The starting design is a nanobody that sits against a helical stretch of Nodulation protein L and the loops beside it. All structures and binding effects here are inferred by computation, not measured.

Target sequence: MDILERMRRGELIRLDDPEYPVIEELITRAFRITGELNAGYHDAAETRAVMSELTGELIDETTWIVPPFYTDFGRFTRFGRNAFMNCGCTFMDRGGITIGDGVLIGPGVKLITENHAEEPELRRHVYGRPIVIGRKAWIGAGATVLPGVTVGENAIVAAGAVVTGDVPANAIVGGVPARVIRNIRQ

Starting nanobody: EVQLVESGGGVVQPGGSLRLSCAASGFTISKQVMYWYRQAAGIERELIASIYRETIIAYVDSVKGRFTISRDNSENTMYLQMNSLRAEDTGLYYCASHVKSSSPRFEDKHYWGQGTLVTVSS

Predicted starting complex, target first:
Amino acid sequence: MDILERMRRGELIRLDDPEYPVIEELITRAFRITGELNAGYHDAAETRAVMSELTGELIDETTWIVPPFYTDFGRFTRFGRNAFMNCGCTFMDRGGITIGDGVLIGPGVKLITENHAEEPELRRHVYGRPIVIGRKAWIGAGATVLPGVTVGENAIVAAGAVVTGDVPANAIVGGVPARVIRNIRQ
Amino acid sequence: EVQLVESGGGVVQPGGSLRLSCAASGFTISKQVMYWYRQAAGIERELIASIYRETIIAYVDSVKGRFTISRDNSENTMYLQMNSLRAEDTGLYYCASHVKSSSPRFEDKHYWGQGTLVTVSS
């Protein structure tokens, strides 16, 4: 089982792992690609092309992404169809990020799948827990979603919220930490 | 006027290879995002590969490792090298180029070729 599979499964990846240079190379690659993406102006098609290289998967022509975009990896991010991501977002995606169809992501949103170990002696090492944003969910400007969270379909995360646990389908959540405010109108 | 002309389609056996060409006129391919799509009978067109500049290349999973997109800027021509062909690769293959838009709505319209038929049959 290679280091990428171990990382995807949420294993604690030690900095002294013999395969760790594979991770370092991909981190460096992500910084190079996002540096290019974030320099100057790119139209929507050009942006999708650069983002498709970053993620390693073709991004559907109906999905729109507005730079700047930040990540330390990119390879574990997948975008659905008809999605929109506004500028200034950060995906720390070594734990895996799935963006469902029709998702709207406001500017400055942070999806963070990566943890350092809680034990001080292991603190330098990293493990991931996946984030899933369900179809048609709307993540408000400046919200932060923490490792391992599933945001249910059609849910709304209010601007500036810090989401520490799963969000039920059709719920509106807000605050720090985020709590259910009410359900959407249907 | 912008024109895209595909060629190189044909009938091949499973495991065979074909090289498709897309000759462009009326614009410079090196300055555009160029695409290959395919369409099986009765199904919507599927985006299968894109190339932007010299090195920004992406593929759909079903063709990774088997298909290679490339271009020759001196001939203003894009290529798709198709190896290890399978029956499910049968379809019309189109090249496309996006229309650059100054509109904030980002209407991505494509120039399309007429298509070249690829048939993979035993």
């Amino acid at each position: 089982m290679d280091i990428l599979e171990r990382m995807r499964r949420g294993e604690l990846i030690r900095l002294d792992d013999p395969e760790y240079p594979v991770i370092e190379e991909l981190i460096t690659r992500a910084f190079r690609i996002t540096g290019e993406l974030n320099a100057g102006y790119h139209d929507a098609a050009e942006t999708r092309a650069v983002m498709s290289e970053l993620t390693g998967e073709l991004i559907d022509e109906t999905t729109w992404i507005v730079p700047p975009f930040y990540t330390d990896f990119g390879r574990f991010t997948r975008f659905g169809r008809n999605a929109f991501m506004n500028c200034g977002c950060t995906f720390m995606d070594r734990g895996g990020i799935t963006i469902g169809d029709g998702v709207l992501i406001g500017p400055g949103v942070k999806l963070i799948t990566e943890n350092h170990a809680e034990e001080p002696e292991l603190r330098r090492h990293v493990y991931g827990r996946p984030i899933v944003i369900g179809r048609k969910a709307w993540i408000g400007a400046g919200a932060t979603v923490l490792p391992g969270v599933t945001v249910g379909e059609n849910a709304i995360v209010a601007a500036g919220a810090v989401v520490t646990g799963d969000v039920p389908a059709n719920a509106i959540v807000g605050g720090v930490p985020a709590r259910v405010i009410r359900n959407i109108r249907q | 006027e912008v024109q895209l002309v595909e060629s190189g389609g044909g009938v091949v056996q499973p495991g065979g290879s074909l090289r498709l060409s897309c000759a462009a006129s009326g614009f410079t391919i090196s300055k555009q995002v160029m695409y290959w799509y395919r369409q099986a009978a009765g199904i919507e067109r599927e985006l299968i590969a894109s190339i932007y500049r010299e090195t920004i290349i992406a593929y759909v999973d079903s063709v990774k490792g088997r298909f290679t997109i490339s271009r020759d800027n001196s001939e203003n021509t894009m290529y798709l090298q198709m190896n290890s062909l399978r029956a499910e690769d049968t379809g019309l293959y189109y090249c496309a180029s996006h229309v650059k838009s100054s509109s904030p709505r980002f209407e991505d319209k494509h120039y399309w070729g007429q298509g070249t038929l690829v048939t993979v049959s035993s």

Numbering is sequential along each chain, not by an antibody scheme. The binder's V33, Y52 and I56 gather around target A49, while its R53, K100 and D108 form salt bridges with target E36, E46 and R48, respectively. Every swap is made in the parent sequence, the best binder so far.

## Trial 1

Should I expect Y to A at position 35 and Y to R at position 52 to leave binding intact, or change it?

Prediction: Change it, much for the worse, with no reliable pose. Y35 only grazes target A45, but Y52 covers target E46, A49 and V50, a largely nonpolar patch that probably suits arginine poorly.

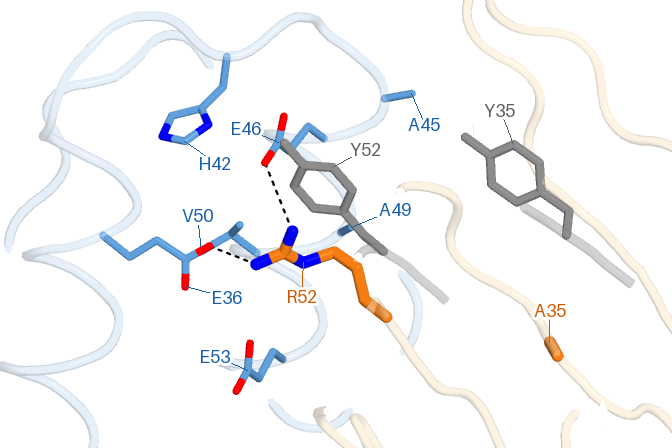
Y52R and Y35A near target A45, E46, A49 and V50, with old side chains gray, new ones orange and target residues blue. Here and below, any dashes link polar atoms that lie close in one sampled model; the text goes by what most predictions agree on, which may be fewer bonds.

## Trial 2

In which direction do A to K at position 58 and D to V at position 108 push binding?

Prediction: Sharply downward, without a dependable pose. Lysine may crowd the spot where A58 meets target S52 and L58, and valine cannot keep the salt bridge to target R48.

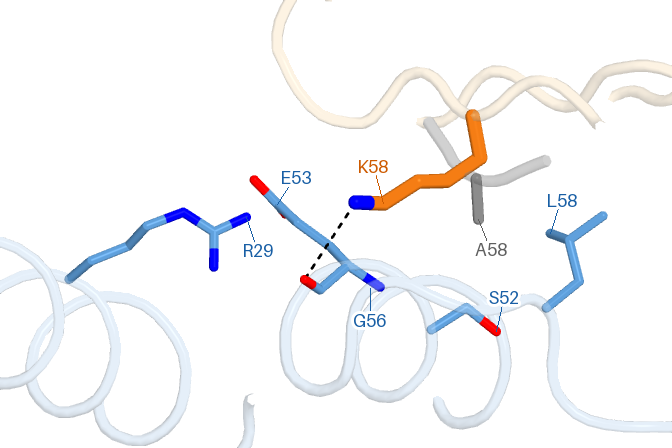
A58K near target S52 and L58.

## Trial 3

Is binding preserved, improved, or reduced following I to L at position 57 and D to L at position 108?

Prediction: Greatly reduced, and the binder's placement becomes uncertain. I57 merely brushes target E53, so losing the charge that pairs with target R48 seems the likelier cause.

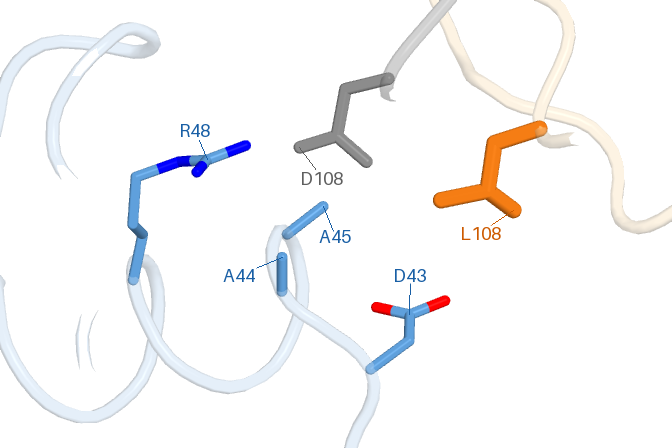
D108L overlaid on the parent's pose, near target A45 and R48.

## Trial 4

Could R to H at position 53 and Y to N at position 59 weaken the interaction?

Prediction: Yes, severely; no convincing pose emerges. Histidine is shorter than the arginine that pairs with target E36, and usually neutral. Y59 skims target E57 and L58, and its ring may support the binder's own structure. Either swap could be responsible.

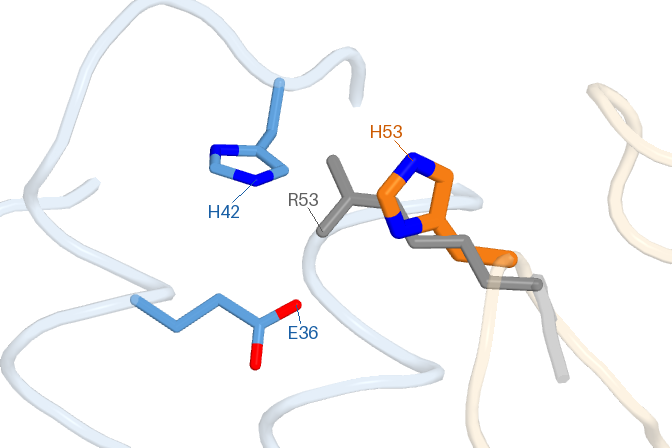
R53H overlaid on the parent's pose, near target E36 and H42.

## Trial 5

Should I expect Y to N at position 52 and D to Y at position 108 to change binding?

Prediction: Yes, much for the worse, leaving no trustworthy pose. The swaps remove both the ring over target A49 and V50 and the charge facing target R48, and both losses plausibly matter.

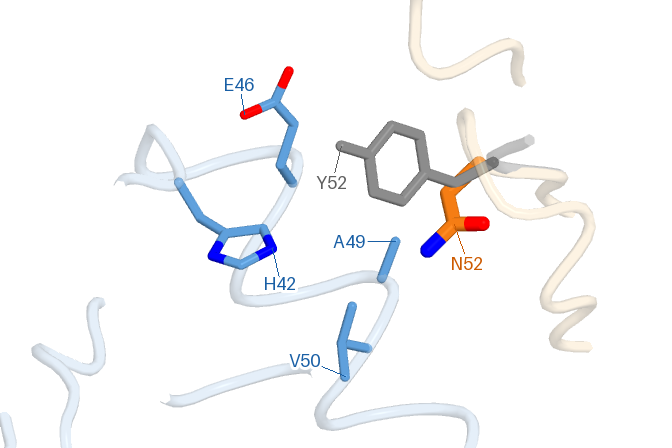
Y52N overlaid on the parent's pose, near target E46, A49 and V50.

## Trial 6

In which direction do Y to F at position 52 and R to K at position 53 push binding?

Prediction: Upward, and both enter the parent sequence. F52 keeps the ring's contacts and adds target H42, K53 retains the bridge to target E36, and binder I56 now reaches E36 too. Together the swaps may give a closer fit with similar chemistry.

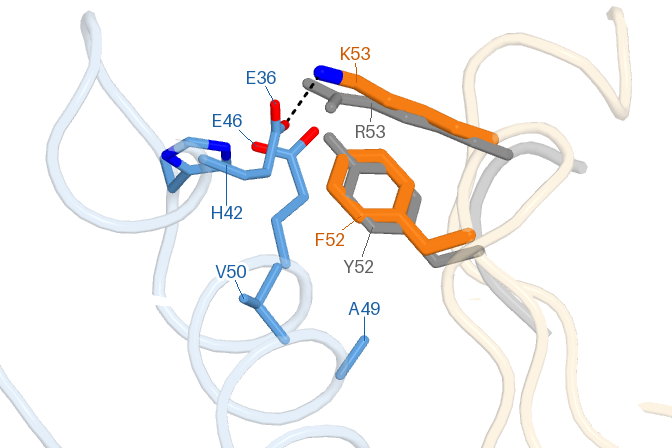
Y52F and R53K near target E36, H42 and V50.

## Trial 7

Is binding preserved, improved, or reduced following F to Y at position 52 and H to F at position 98?

Prediction: Greatly reduced, with no settled pose. Tyrosine fits at 52 in the starting design, so suspicion falls on F98, which may be too bulky where histidine rests against target A45.

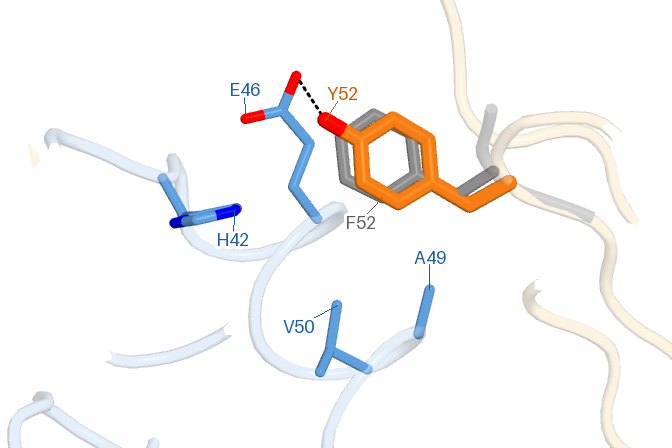
F52Y near target H42, E46, A49 and V50.

## Trial 8

Could F to Y at position 52 and I to T at position 57 weaken the interaction?

Prediction: Unlikely; it should stay similar, and the parent sequence stands. Either ring covers target H42, E46, A49 and V50, while threonine, like isoleucine, hardly meets target E53.

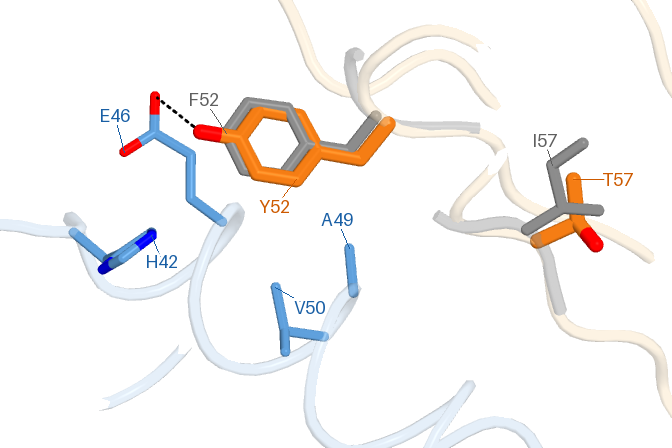
F52Y and I57T, with target H42, E46, A49 and V50.

## Trial 9

Should I expect F to P at position 106 and H to K at position 110 to leave binding intact, or change it?

Prediction: Change it, for the better, and both carry forward. F106 has no lasting contact in the parent sequence, whereas proline lies against target W64, a common pairing of rings. Lysine turns a glancing contact with target E61 into a salt bridge. Either or both could supply the gain.

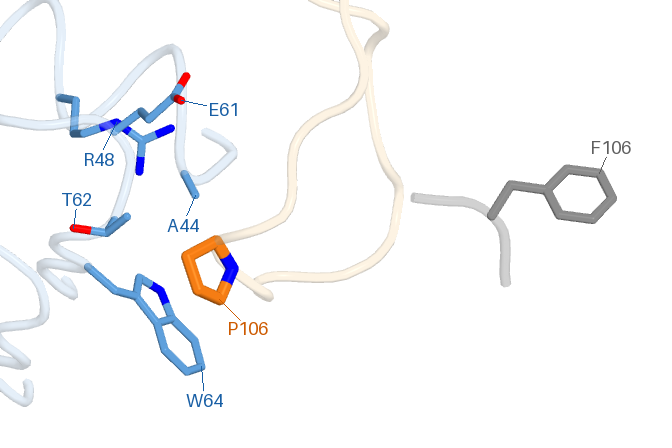
F106P near target T62 and W64, with the old binder overlaid on the new pose.

## Trial 10

In which direction do I to L at position 56 and S to T at position 103 push binding?

Prediction: Downward. Leucine keeps target V50 and E53 but loses E36 and A49, suggesting that its branching fits less well. Position 103 still just grazes target Y41. New hydrogen bonds, from binder Y37 to target E61 and from binder I57's backbone to target E53, apparently fail to compensate.

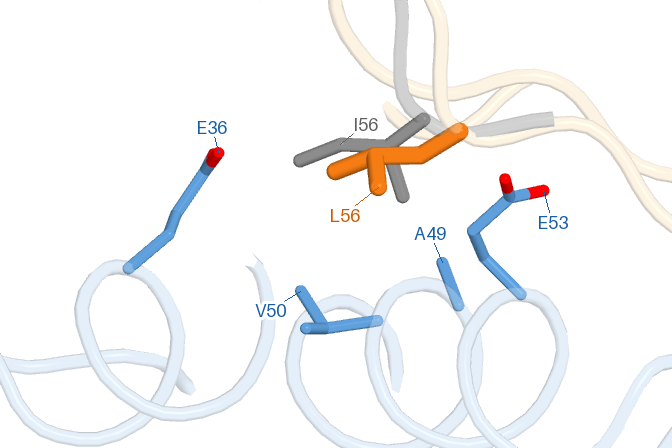
I56L near target E36, A49, V50 and E53.

## Trial 11

Is binding preserved, improved, or reduced following I to Q at position 56 and H to A at position 98?

Prediction: Reduced. Glutamine hydrogen-bonds to target E36 and E53, but burying a polar group beside A49 and V50 may cost more than that returns. Alanine drops the hydrogen bond to target D43, and binder F52 loses target H42.

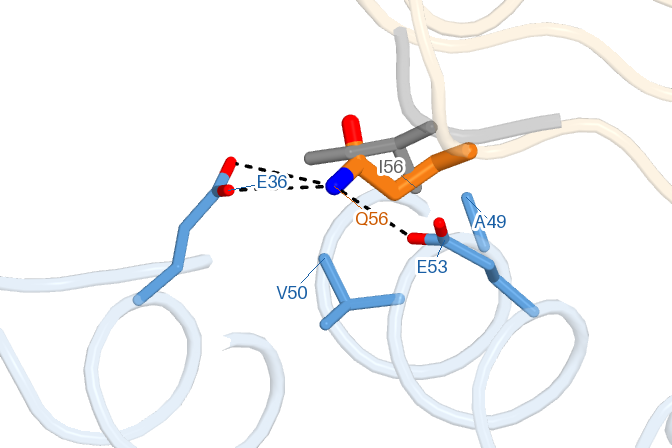
I56Q near target E36, A49, V50 and E53.

## Trial 12

Could K to F at position 53 and Y to S at position 59 weaken the interaction?

Prediction: Yes, they likely weaken it. Phenylalanine scarcely meets target E36, lysine's former partner, and serine loses a faint contact with target E57. Binder I56 also leaves target A49, and binder D108 approaches the like-charged target E61, suggesting a wider disturbance of the fit.

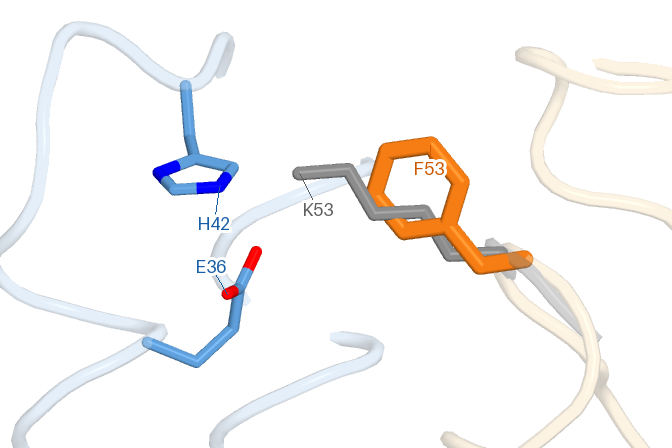
K53F near target E36 and H42.

## Trial 13

Should I expect H to S at position 98 and S to T at position 103 to leave binding intact, or change it?

Prediction: Leave it intact; neither swap is kept. S98 gives up the hydrogen bond to target D43 and most contact with A45, and T103 has no stable partner. Those contacts may be dispensable, or offset by binder Y37's new hydrogen bond to target E61.

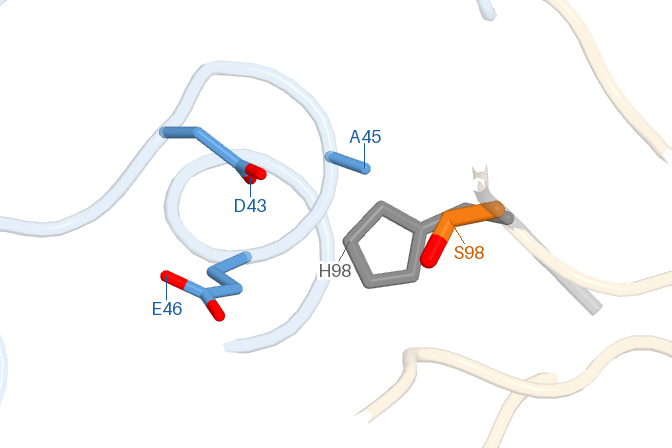
H98S near target D43, A45 and E46.

## Trial 14

In which direction do H to S at position 98 and E to P at position 107 push binding?

Prediction: Upward, and both join the parent sequence. E107 has no lasting partner, but proline rests on target E61. Binder K100 gains a bridge to target D43, and binder P106 reaches target T62. Since S98 brings no gain in the previous pairing, proline probably contributes, perhaps by stiffening the loop and removing negative charge near an acidic surface.

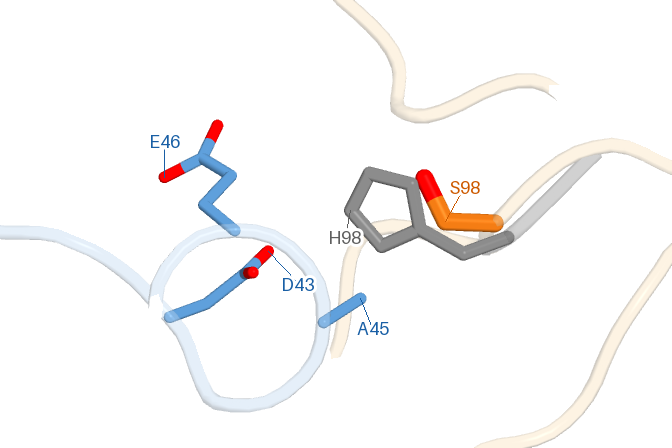
H98S beside target D43, A45 and E46.

## Trial 15

Is binding preserved, improved, or reduced following F to R at position 52 and P to L at position 106?

Prediction: Greatly reduced, with no credible pose. Arginine again replaces the ring over target A49 and V50, while leucine may loosen the loop that meets target T62 and W64.

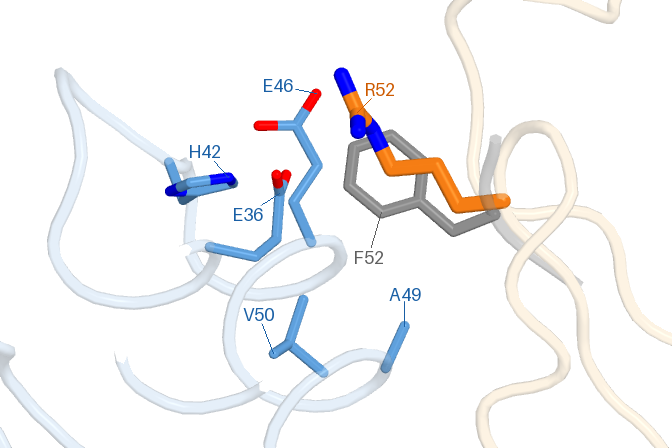
F52R overlaid on the parent's pose, near target H42, A49 and V50.

## Trial 16

Could Y to L at position 59 and D to N at position 108 weaken the interaction?

Prediction: Yes, greatly. Neutral asparagine trades the bridge to target R48 for packing on target A45 and a hydrogen bond to its backbone. Leucine loses light contacts with target G56 and L58. The binder shifts, pulling its F52 off target H42 and its I56 off target A49 and V50, so the bridge may anchor the pose.

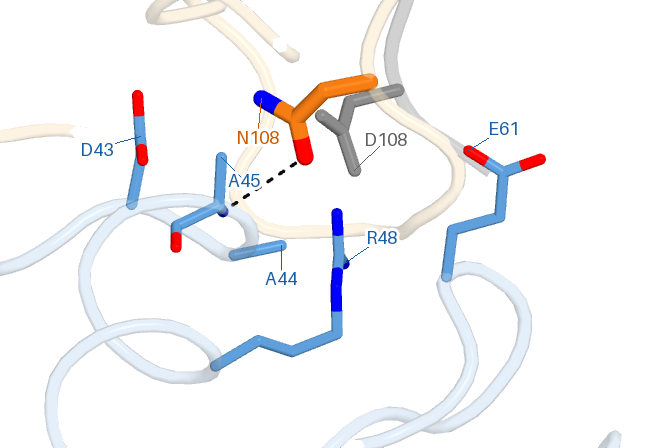
D108N near target A45 and R48.

## Trial 17

Should I expect K to G at position 53 and I to T at position 57 to leave binding intact, or change it?

Prediction: Leave it intact, and the parent sequence stands. Glycine forfeits the salt bridge to target E36, which therefore seems dispensable. Position 57 still only brushes target E53.

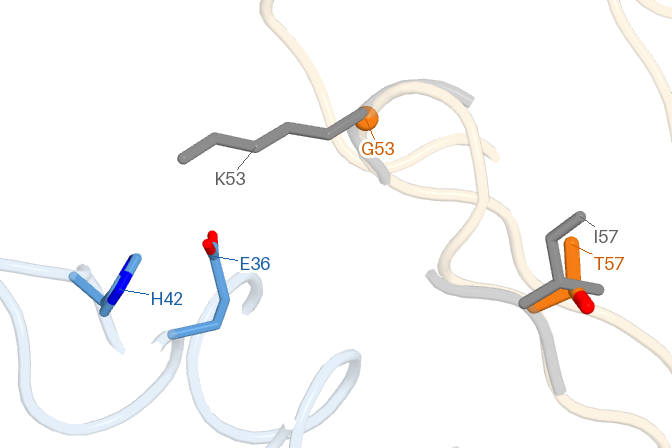
K53G and I57T, with target E36 and H42.

## Trial 18

In which direction do V to W at position 33 and Y to L at position 59 push binding?

Prediction: Steeply downward, with no reliable placement. V33 nestles against target A45, E46 and A49, where tryptophan probably cannot fit. Losing Y59, which skims target G56 and L58, may also contribute.

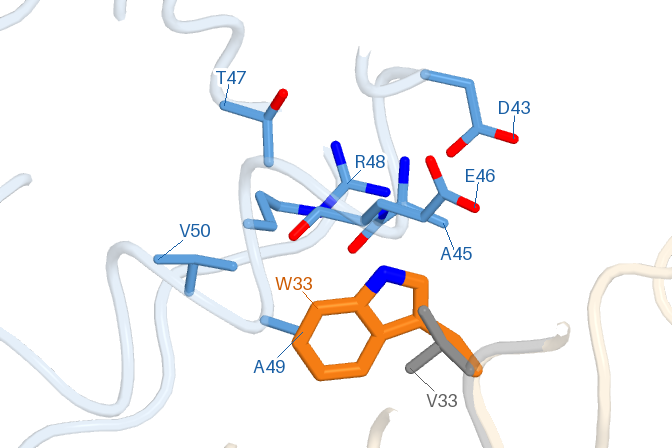
V33W overlaid on the parent's pose, near target A45, E46 and A49.

## What the target wants

The best design comes from trial 14 and is predicted to bind far better than the start. It carries F52, K53, S98, P106, P107 and K110.

Final nanobody: EVQLVESGGGVVQPGGSLRLSCAASGFTISKQVMYWYRQAAGIERELIASIFKETIIAYVDSVKGRFTISRDNSENTMYLQMNSLRAEDTGLYYCASSVKSSSPRPPDKKYWGQGTLVTVSS

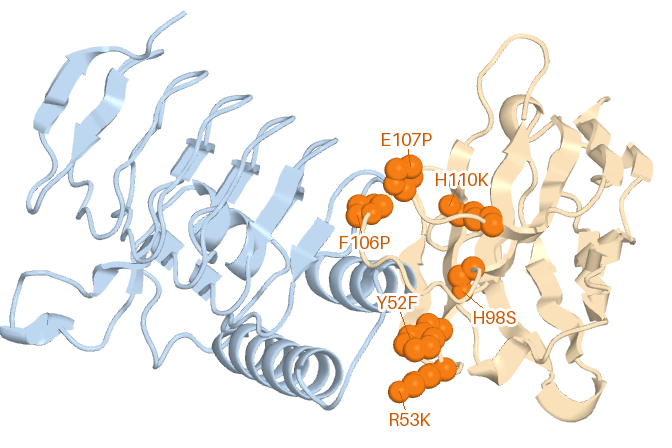
The final complex, with the target pale blue, the binder pale orange and side chains that differ from the start as orange spheres.

The predictions favor a close nonpolar fit around target A49 and V50, made by a compact valine at binder position 33, an aromatic ring at 52 and isoleucine at 56, with a small A58 nearby. They also favor complementary charges: binder D108 against target R48, K100 against target D43 and E46, and K110 against target E61. Prolines at binder positions 106 and 107 suit the target's E61 to W64 stretch.

Because the swaps come in pairs, individual effects remain inferences. The predictions argue against neutralizing binder D108, removing the ring at 52, or adding bulk at 33, 58 or 98. Keeping binder Y59 also looks prudent: every variant lacking it fares worse, although its faint contacts do not explain why.